Nanobody design against an adenine DNA glycosylase

The target is adenine DNA glycosylase from Candidatus Aminicenantes bacterium, possibly just one domain of it.

Target sequence: MISMFRRNILRWYSTGRRTYPWRETTDPYRILIAEMMLQRTKADQVVNVYDEFFTTFNSPDAVIKCSDGRIESMLKPLGLRWRAKNFKKASQALLHTFGGRVPDTREELKTLPGVGDYVAGMVLSTAFCKCEWAVDSNVVRVFRRYFGIPTSREGRRDAHVTEMARIYSSSRNPGRANLAIVDFTGIVCLPRKPLCNSCGLRRRCNYFMNLDDKESKGKAVSTKSSINTVRGCIDYD

Starting nanobody, numbered sequentially along the chain: QVQLQESGGGLVQAGGSLRLSCAVSGIILSPAINYWYRQAPGKQRELVAIIININQMAYADSAKGRFTISRDNTKNTVYLQMDNLKPEDTAVYYCNALTDTGHYWGQGTQVTVSS

Co-folded model of the target and the binder:
Amino acid sequence: MISMFRRNILRWYSTGRRTYPWRETTDPYRILIAEMMLQRTKADQVVNVYDEFFTTFNSPDAVIKCSDGRIESMLKPLGLRWRAKNFKKASQALLHTFGGRVPDTREELKTLPGVGDYVAGMVLSTAFCKCEWAVDSNVVRVFRRYFGIPTSREGRRDAHVTEMARIYSSSRNPGRANLAIVDFTGIVCLPRKPLCNSCGLRRRCNYFMNLDDKESKGKAVSTKSSINTVRGCIDYD
Amino acid sequence: QVQLQESGGGLVQAGGSLRLSCAVSGIILSPAINYWYRQAPGKQRELVAIIININQMAYADSAKGRFTISRDNTKNTVYLQMDNLKPEDTAVYYCNALTDTGHYWGQGTQVTVSS
């Protein structure tokens, strides 16, 4: 069942993929910094700050040498002032603890300030091609709606959702799979008024099945694009 | 042809127990996700329990601690054990299977809990 769900998400993703600078690189440091910026901030707002950051700093060493005030000023448009210290502290940890490399395990990544399970999963899957899950509250919402999983107080730590997400990320291209579901949460399966009428997954969706009697569906969202998905990091199917 | 047939409903006193069965034919049950829903007169259909696999079950708040979903793959049958029944549990109970080809419904079985 999860393999079919993943296949349908990836089919949808192939028709209208968003592009951002951090999706056009495999550099783990660039991806890590981008994911740290993306927390609670829309991707379109991050693009200009990301570009300025990597124009100004070409290495963790350059970030460490920079004044706190300059980093804070650069991140101010994103509302990240109280988190600006995490970017410098993370760069310090990369140089002093990890030999100037971004570590490639979940446990090591999570020792970095401001890096939780979601950011670690995204870095591991997109930069290192590892079959690693990345779950935030938006991903939880899609799994709960589609499969009919009851609400849990554990949120993004729900054991049912985490196990399903682990299976979901077991694909030829785990980074693409994780990016696809994240985009699906923000484009189609919205927190309020999900766009079920234009959702290609609606026929097997538990949420839509229970709406079909009474509720209005969301607006149609459709783009037509052909994108070749050539290879995953691990072949499960 | 995928067919689901519920049985085991009936009239029971409050505090009593019932076991519902859902016999499934036309598919191998083990890869499917199985649900129990209920619908009381004039109310929306609501989830009662889900079995994702042999080790992953979840329940609506109204069912937790009283109801148990299980599956016997050798008999191709899904069960709902309902204990400590209350008048508000009175409804038509439906089983559902989510497969690669979609959701399939049984015709329902009536459960009536008298006070």

All structures and binding effects described here are inferred by computation, not observed in experiments.

1. The predicted effect of I33F with Y35F on binding is severely detrimental. In the parent, here the starting nanobody, CDR1 residue I33 rests against target M1 and F147, while Y35 both packs on F147 and hydrogen bonds to its backbone. Phenylalanine adds bulk at 33 and removes the hydroxyl at 35. Losing that hydrogen bond may matter, but the variant has no reliable pose and the two effects cannot be separated.

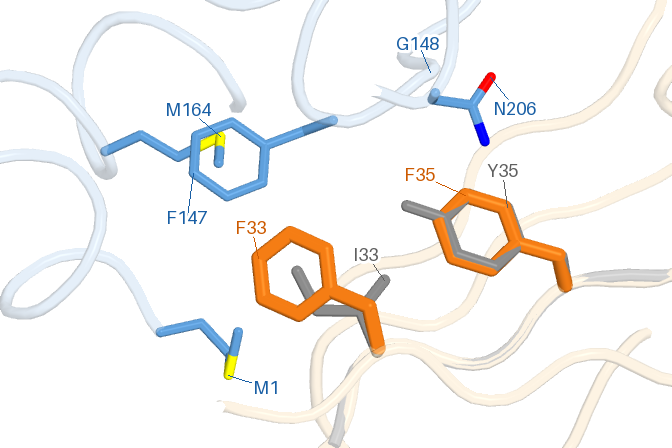
I33F and Y35F overlaid on the parent's pose near target M1, F147 and M164, with old side chains gray, new ones orange and target residues blue. In every panel, a dashed line is a polar contact in that particular model; the text counts only contacts that most of the models share.

2. Carrying Y35G and L98F, the binder is expected to attach far less firmly. Glycine strips away both the ring and the hydroxyl that meet target F147. Meanwhile, a rigid ring replaces the CDR3 leucine that lies against target M1 and R204. Either a cavity or crowding could be responsible, and no convincing complex emerges to show which.

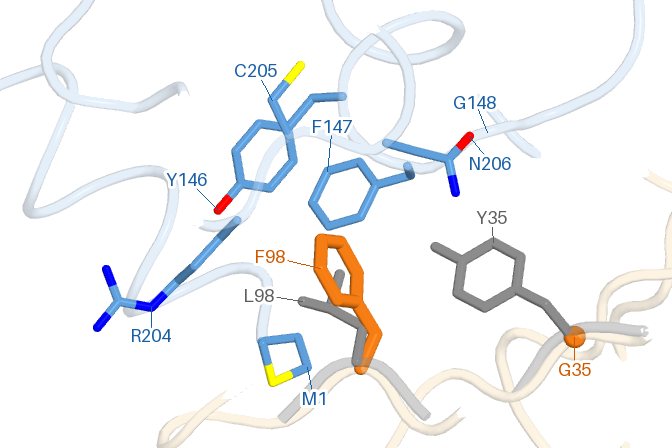
Y35G and L98F overlaid on the parent's pose near target M1, F147 and R204.

3. In predicted binding, P31D puts the binder about on par with the parent. Proline and aspartate at this CDR1 position both only graze target M1, which probably explains why a new charge makes so little difference. The parent stays.

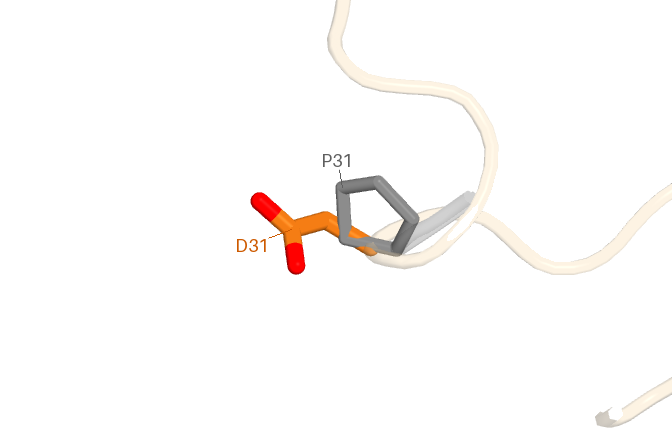
P31D, with no target residue near enough to be drawn.

4. Consider A32I with A58I, a pair that improves modelled binding. CDR1 position 32 has no lasting target contact before or after. In CDR2, A58 reaches only target P150, whereas isoleucine also reaches I149 and H160. Better coverage of this largely nonpolar patch is the likely explanation, though neither mutation is tested alone. This variant becomes the parent.

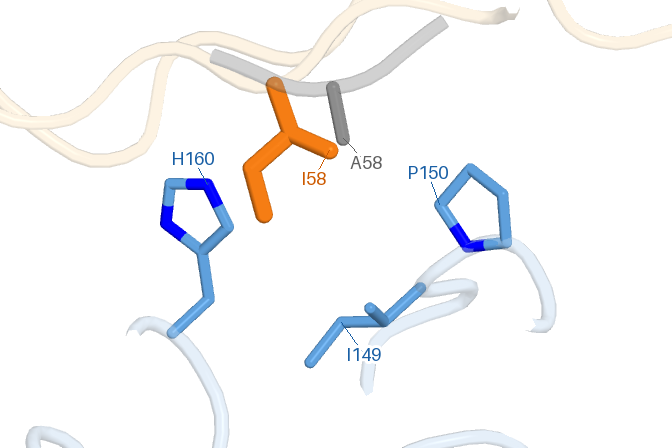
A58I beside target I149, P150 and H160.

5. Introducing H103E is predicted to lower binding sharply. H103, in CDR3, hydrogen bonds to the backbone of target R204 and sits against R204, N206 and M209. An acid near an arginine may look attractive, but glutamate has no ring to pack and normally cannot donate a side-chain hydrogen bond. The model finds no dependable pose, suggesting that histidine's shape and bonding matter more here than opposite charge.

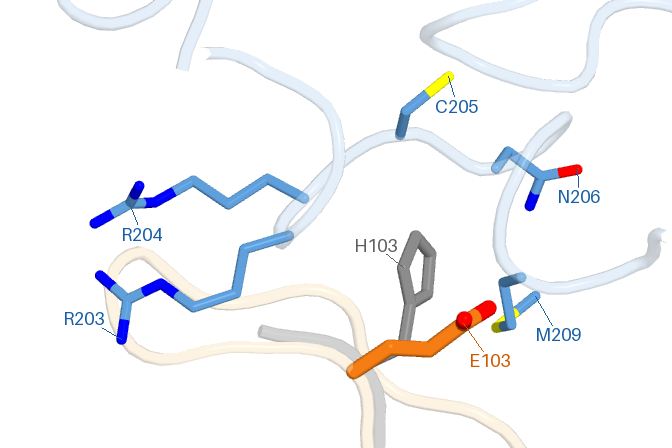
H103E overlaid on the parent's pose near target R204, N206 and M209.

6. The computed effect of I33F with H103R is detrimental. F33 keeps target M1 and F147 and adds I2 and M164. R103 hydrogen bonds to the backbones of target Y146 and R204 and still touches N206 and M209, but no longer packs against R204. Elsewhere, binder I50 gains target I149 and binder L98 gains F147, while binder I52 loses M164. The extra contacts do not pay off, perhaps because arginine fits the histidine's site poorly and brings positive charge close to target R204.

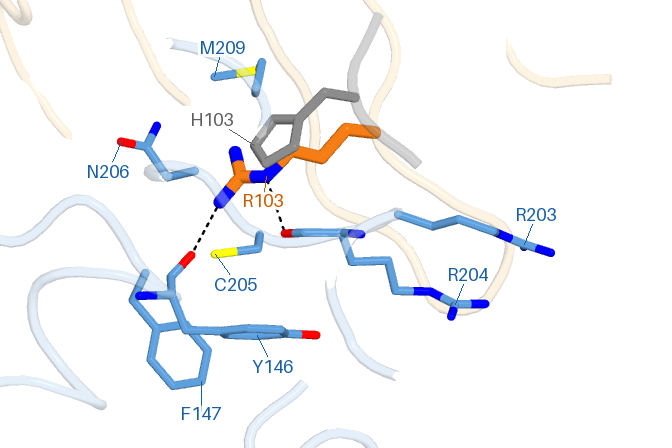
H103R among target Y146, R204, N206 and M209.

7. With P31I and H103A, the binder should attach much less firmly, and it has no credible modelled pose. P31 hardly meets the target, whereas alanine at 103 gives up the side chain that engages target R204, N206 and M209. That makes H103A the likelier cause, although replacing proline could also alter CDR1.

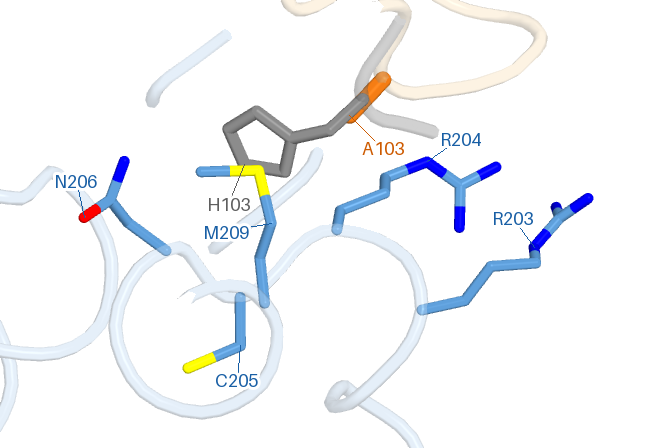
H103A overlaid on the parent's pose near target R204, N206 and M209.

8. Y59S with D100L presumably makes the binder inferior to the parent in modelled binding. Serine loses the faint contact that Y59, in CDR2, has with target P150. In CDR3, L100 does what D100 did, touching target M4 and hydrogen bonding to R204 through its own backbone. These small differences do not explain the decline.

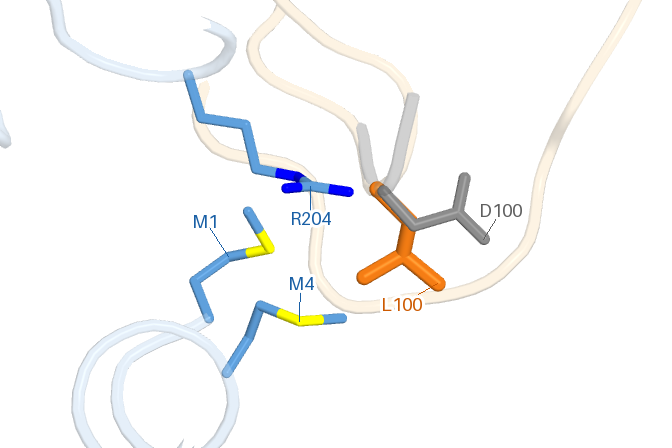
D100L beside target M1, M4 and R204.

9. Consider I33L with T99I, which greatly worsens predicted binding. L33 holds on to target M1 but loses F147. In CDR3, T99 brushes target M1 and R204, and I99 brushes only R204. The pose shifts, with binder I32 reaching target M1 and binder I52 leaving M164. Leucine branches farther from the backbone than isoleucine and may fit against F147 less well, but T99I could also drive the change.

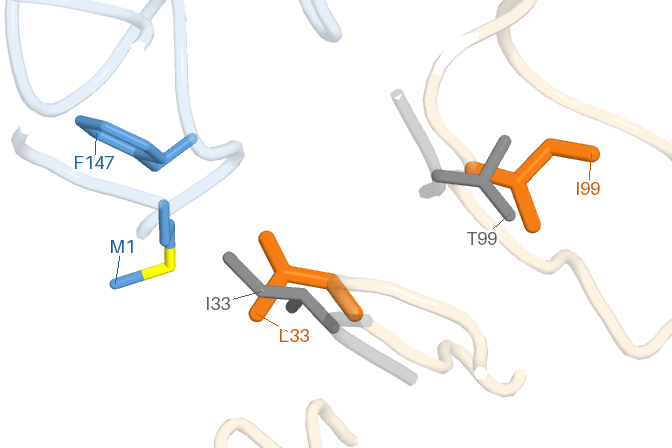
I33L and T99I with target M1 and F147.

10. Introducing L98Y and T101D is expected to reduce binding heavily. Both lie in CDR3, where L98 contacts target M1 and R204, and the backbone of T101 hydrogen bonds to target R203. No trustworthy pose remains. This is the second aromatic at 98 to fare badly, hinting at limited room, though each comes with another mutation.

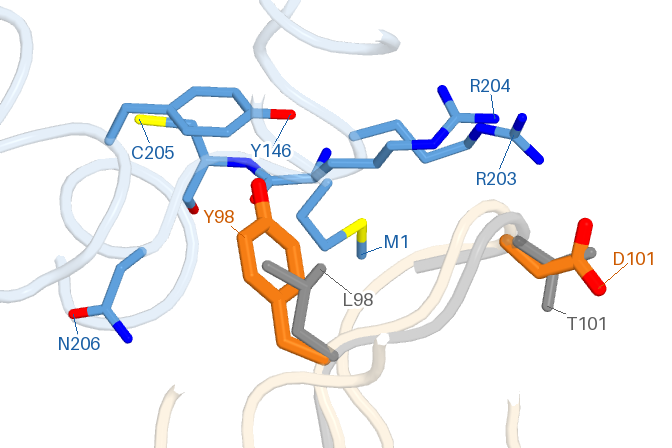
L98Y and T101D overlaid on the parent's pose near target M1, R203 and R204.

11. The modelled effect of Q56F with H103R is strongly unfavorable. In this parent, CDR2 residue Q56 only skims target H160, E163 and M164, and phenylalanine would put a hydrophobic ring at that partly polar edge. H103R again removes the histidine from beside target R204. Without a reliable pose, the share of each is unclear.

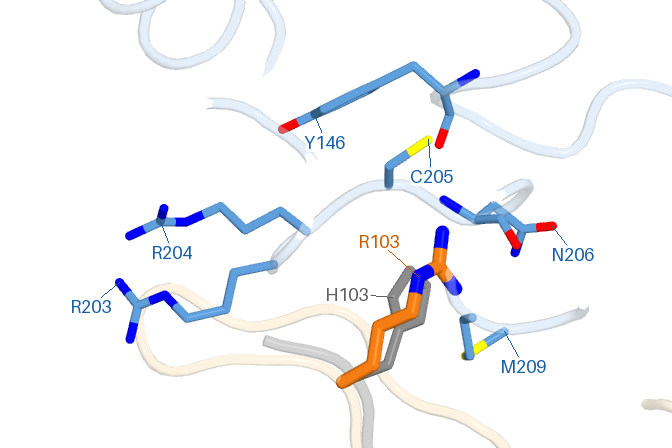
H103R overlaid on the parent's pose near target R204, N206 and M209.

12. Carrying I33F and H103E, the binder is predicted to hold on far less firmly and yields no convincing complex. The mutations alter both the contact with target M1 and F147 and the one with R204, N206 and M209. H103E alone has a similar effect in variant 5, so it could account for this result, and F33 does not rescue it.

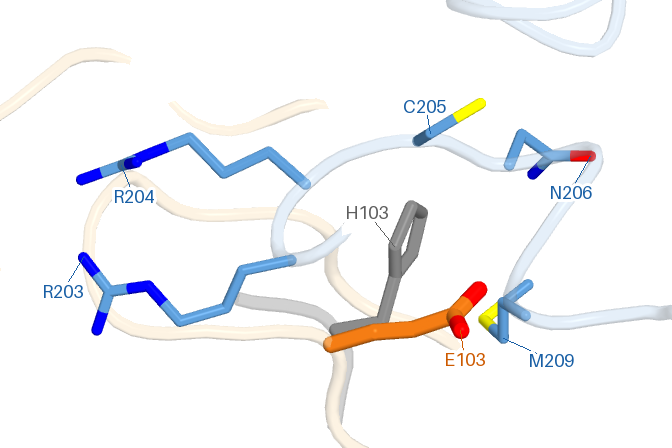
H103E overlaid on the parent's pose near target R203, R204, N206 and M209.

13. In predicted binding, P31D with I33F makes the binder superior to the parent. D31, like the proline, barely reaches target M1. F33 extends the contact from target M1 and F147 to I2 and M164, and binder L98 picks up F147. Since P31D is about neutral in variant 3, broader hydrophobic packing is a plausible cause, although I33F is never tested alone. The result also suggests that the partner mutations drive the losses in variants 1, 6 and 12. Both mutations carry into the new parent.

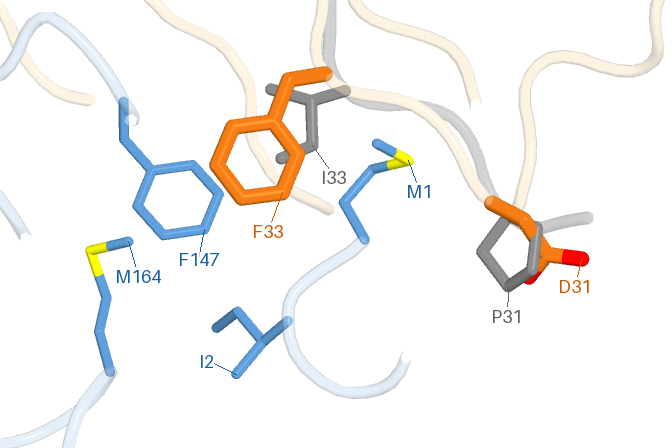
P31D and I33F with target M1, I2, F147 and M164.

14. Consider N53G with H103R, which worsens computed binding. CDR2 position 53 has no stable target contact with either residue, though glycine could loosen the loop. R103 retains only target N206, losing the histidine's hydrogen bond and its packing on R204 and M209. Those losses offer the more direct explanation and fit the other substitutions at 103.

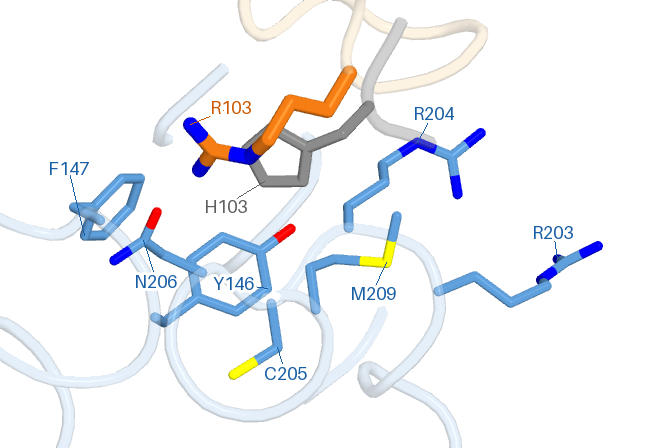
H103R with target R204, N206 and M209.

15. Introducing F33V is predicted to raise binding. Valine gives up target I2 and M164 but keeps M1 and F147. At the same time, binder Q56 gains a hydrogen bond to the backbone of target H160 and packs against E163. The smaller side chain may let CDR2 settle more snugly, so the ring's extra reach appears dispensable. This mutation is kept.

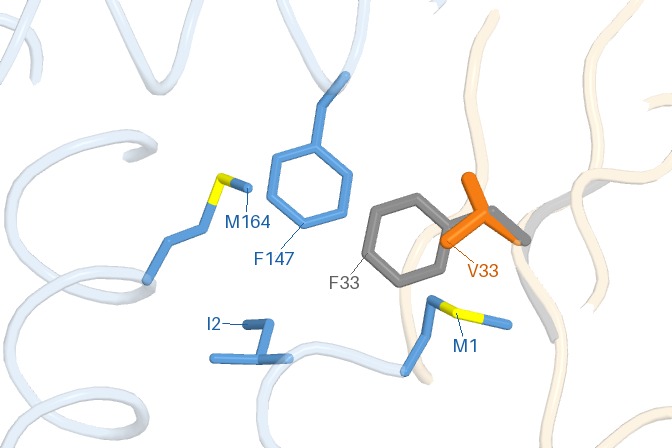
F33V with target M1, I2, F147 and M164.

Variant 15 is the best design overall, differing from the start by P31D, A32I, I33V and A58I. Its predicted binding is far better than the starting nanobody's, with moderate confidence in the modelled interface.

Final sequence: QVQLQESGGGLVQAGGSLRLSCAVSGIILSDIVNYWYRQAPGKQRELVAIIININQMIYADSAKGRFTISRDNTKNTVYLQMDNLKPEDTAVYYCNALTDTGHYWGQGTQVTVSS

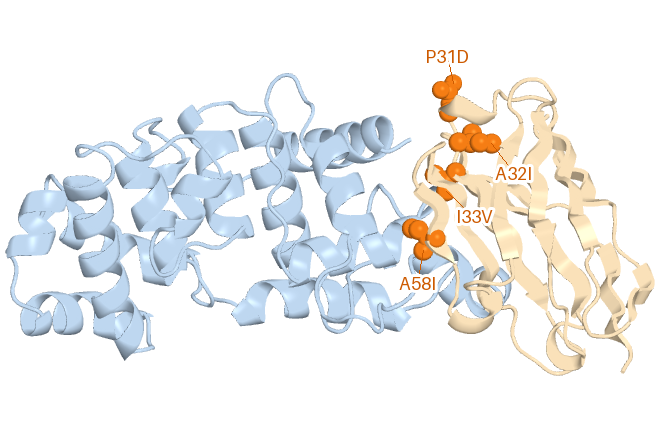
The final complex, with the target pale blue, the binder pale orange and side chains that differ from the start as orange spheres.

For this target, the predictions favor a hydrophobic side chain at binder position 33 that reaches both target M1 and F147. Valine does better than phenylalanine, while the leucine variant loses F147. Binder Y35 offers a ring and a hydroxyl to that same target residue, and L98 spans target M1, F147 and R204. In CDR2, the predictions favor isoleucine at 58 against target I149, P150 and H160, supported by binder I50 on I149, I52 on M164 and a polar Q56 at H160 and E163.

Histidine is the favored residue at binder position 103, where it combines packing with a hydrogen bond to the backbone of target R204. Binder D100 also bonds to R204, using its own backbone. The framework contributes too, though none of these positions is varied: binder Y37 hydrogen bonds to target N206, R45 hydrogen bonds to N210 and forms a salt bridge with D213, L47 covers P150, and W105 covers M209.

The predictions argue most clearly against replacing H103, since every variant that does so falls behind its parent. On weaker evidence from paired mutations, they also discourage removing the hydroxyl or ring of Y35 and placing aromatics at 56 or 98. Added bulk and extra contacts do not by themselves assure better predicted binding.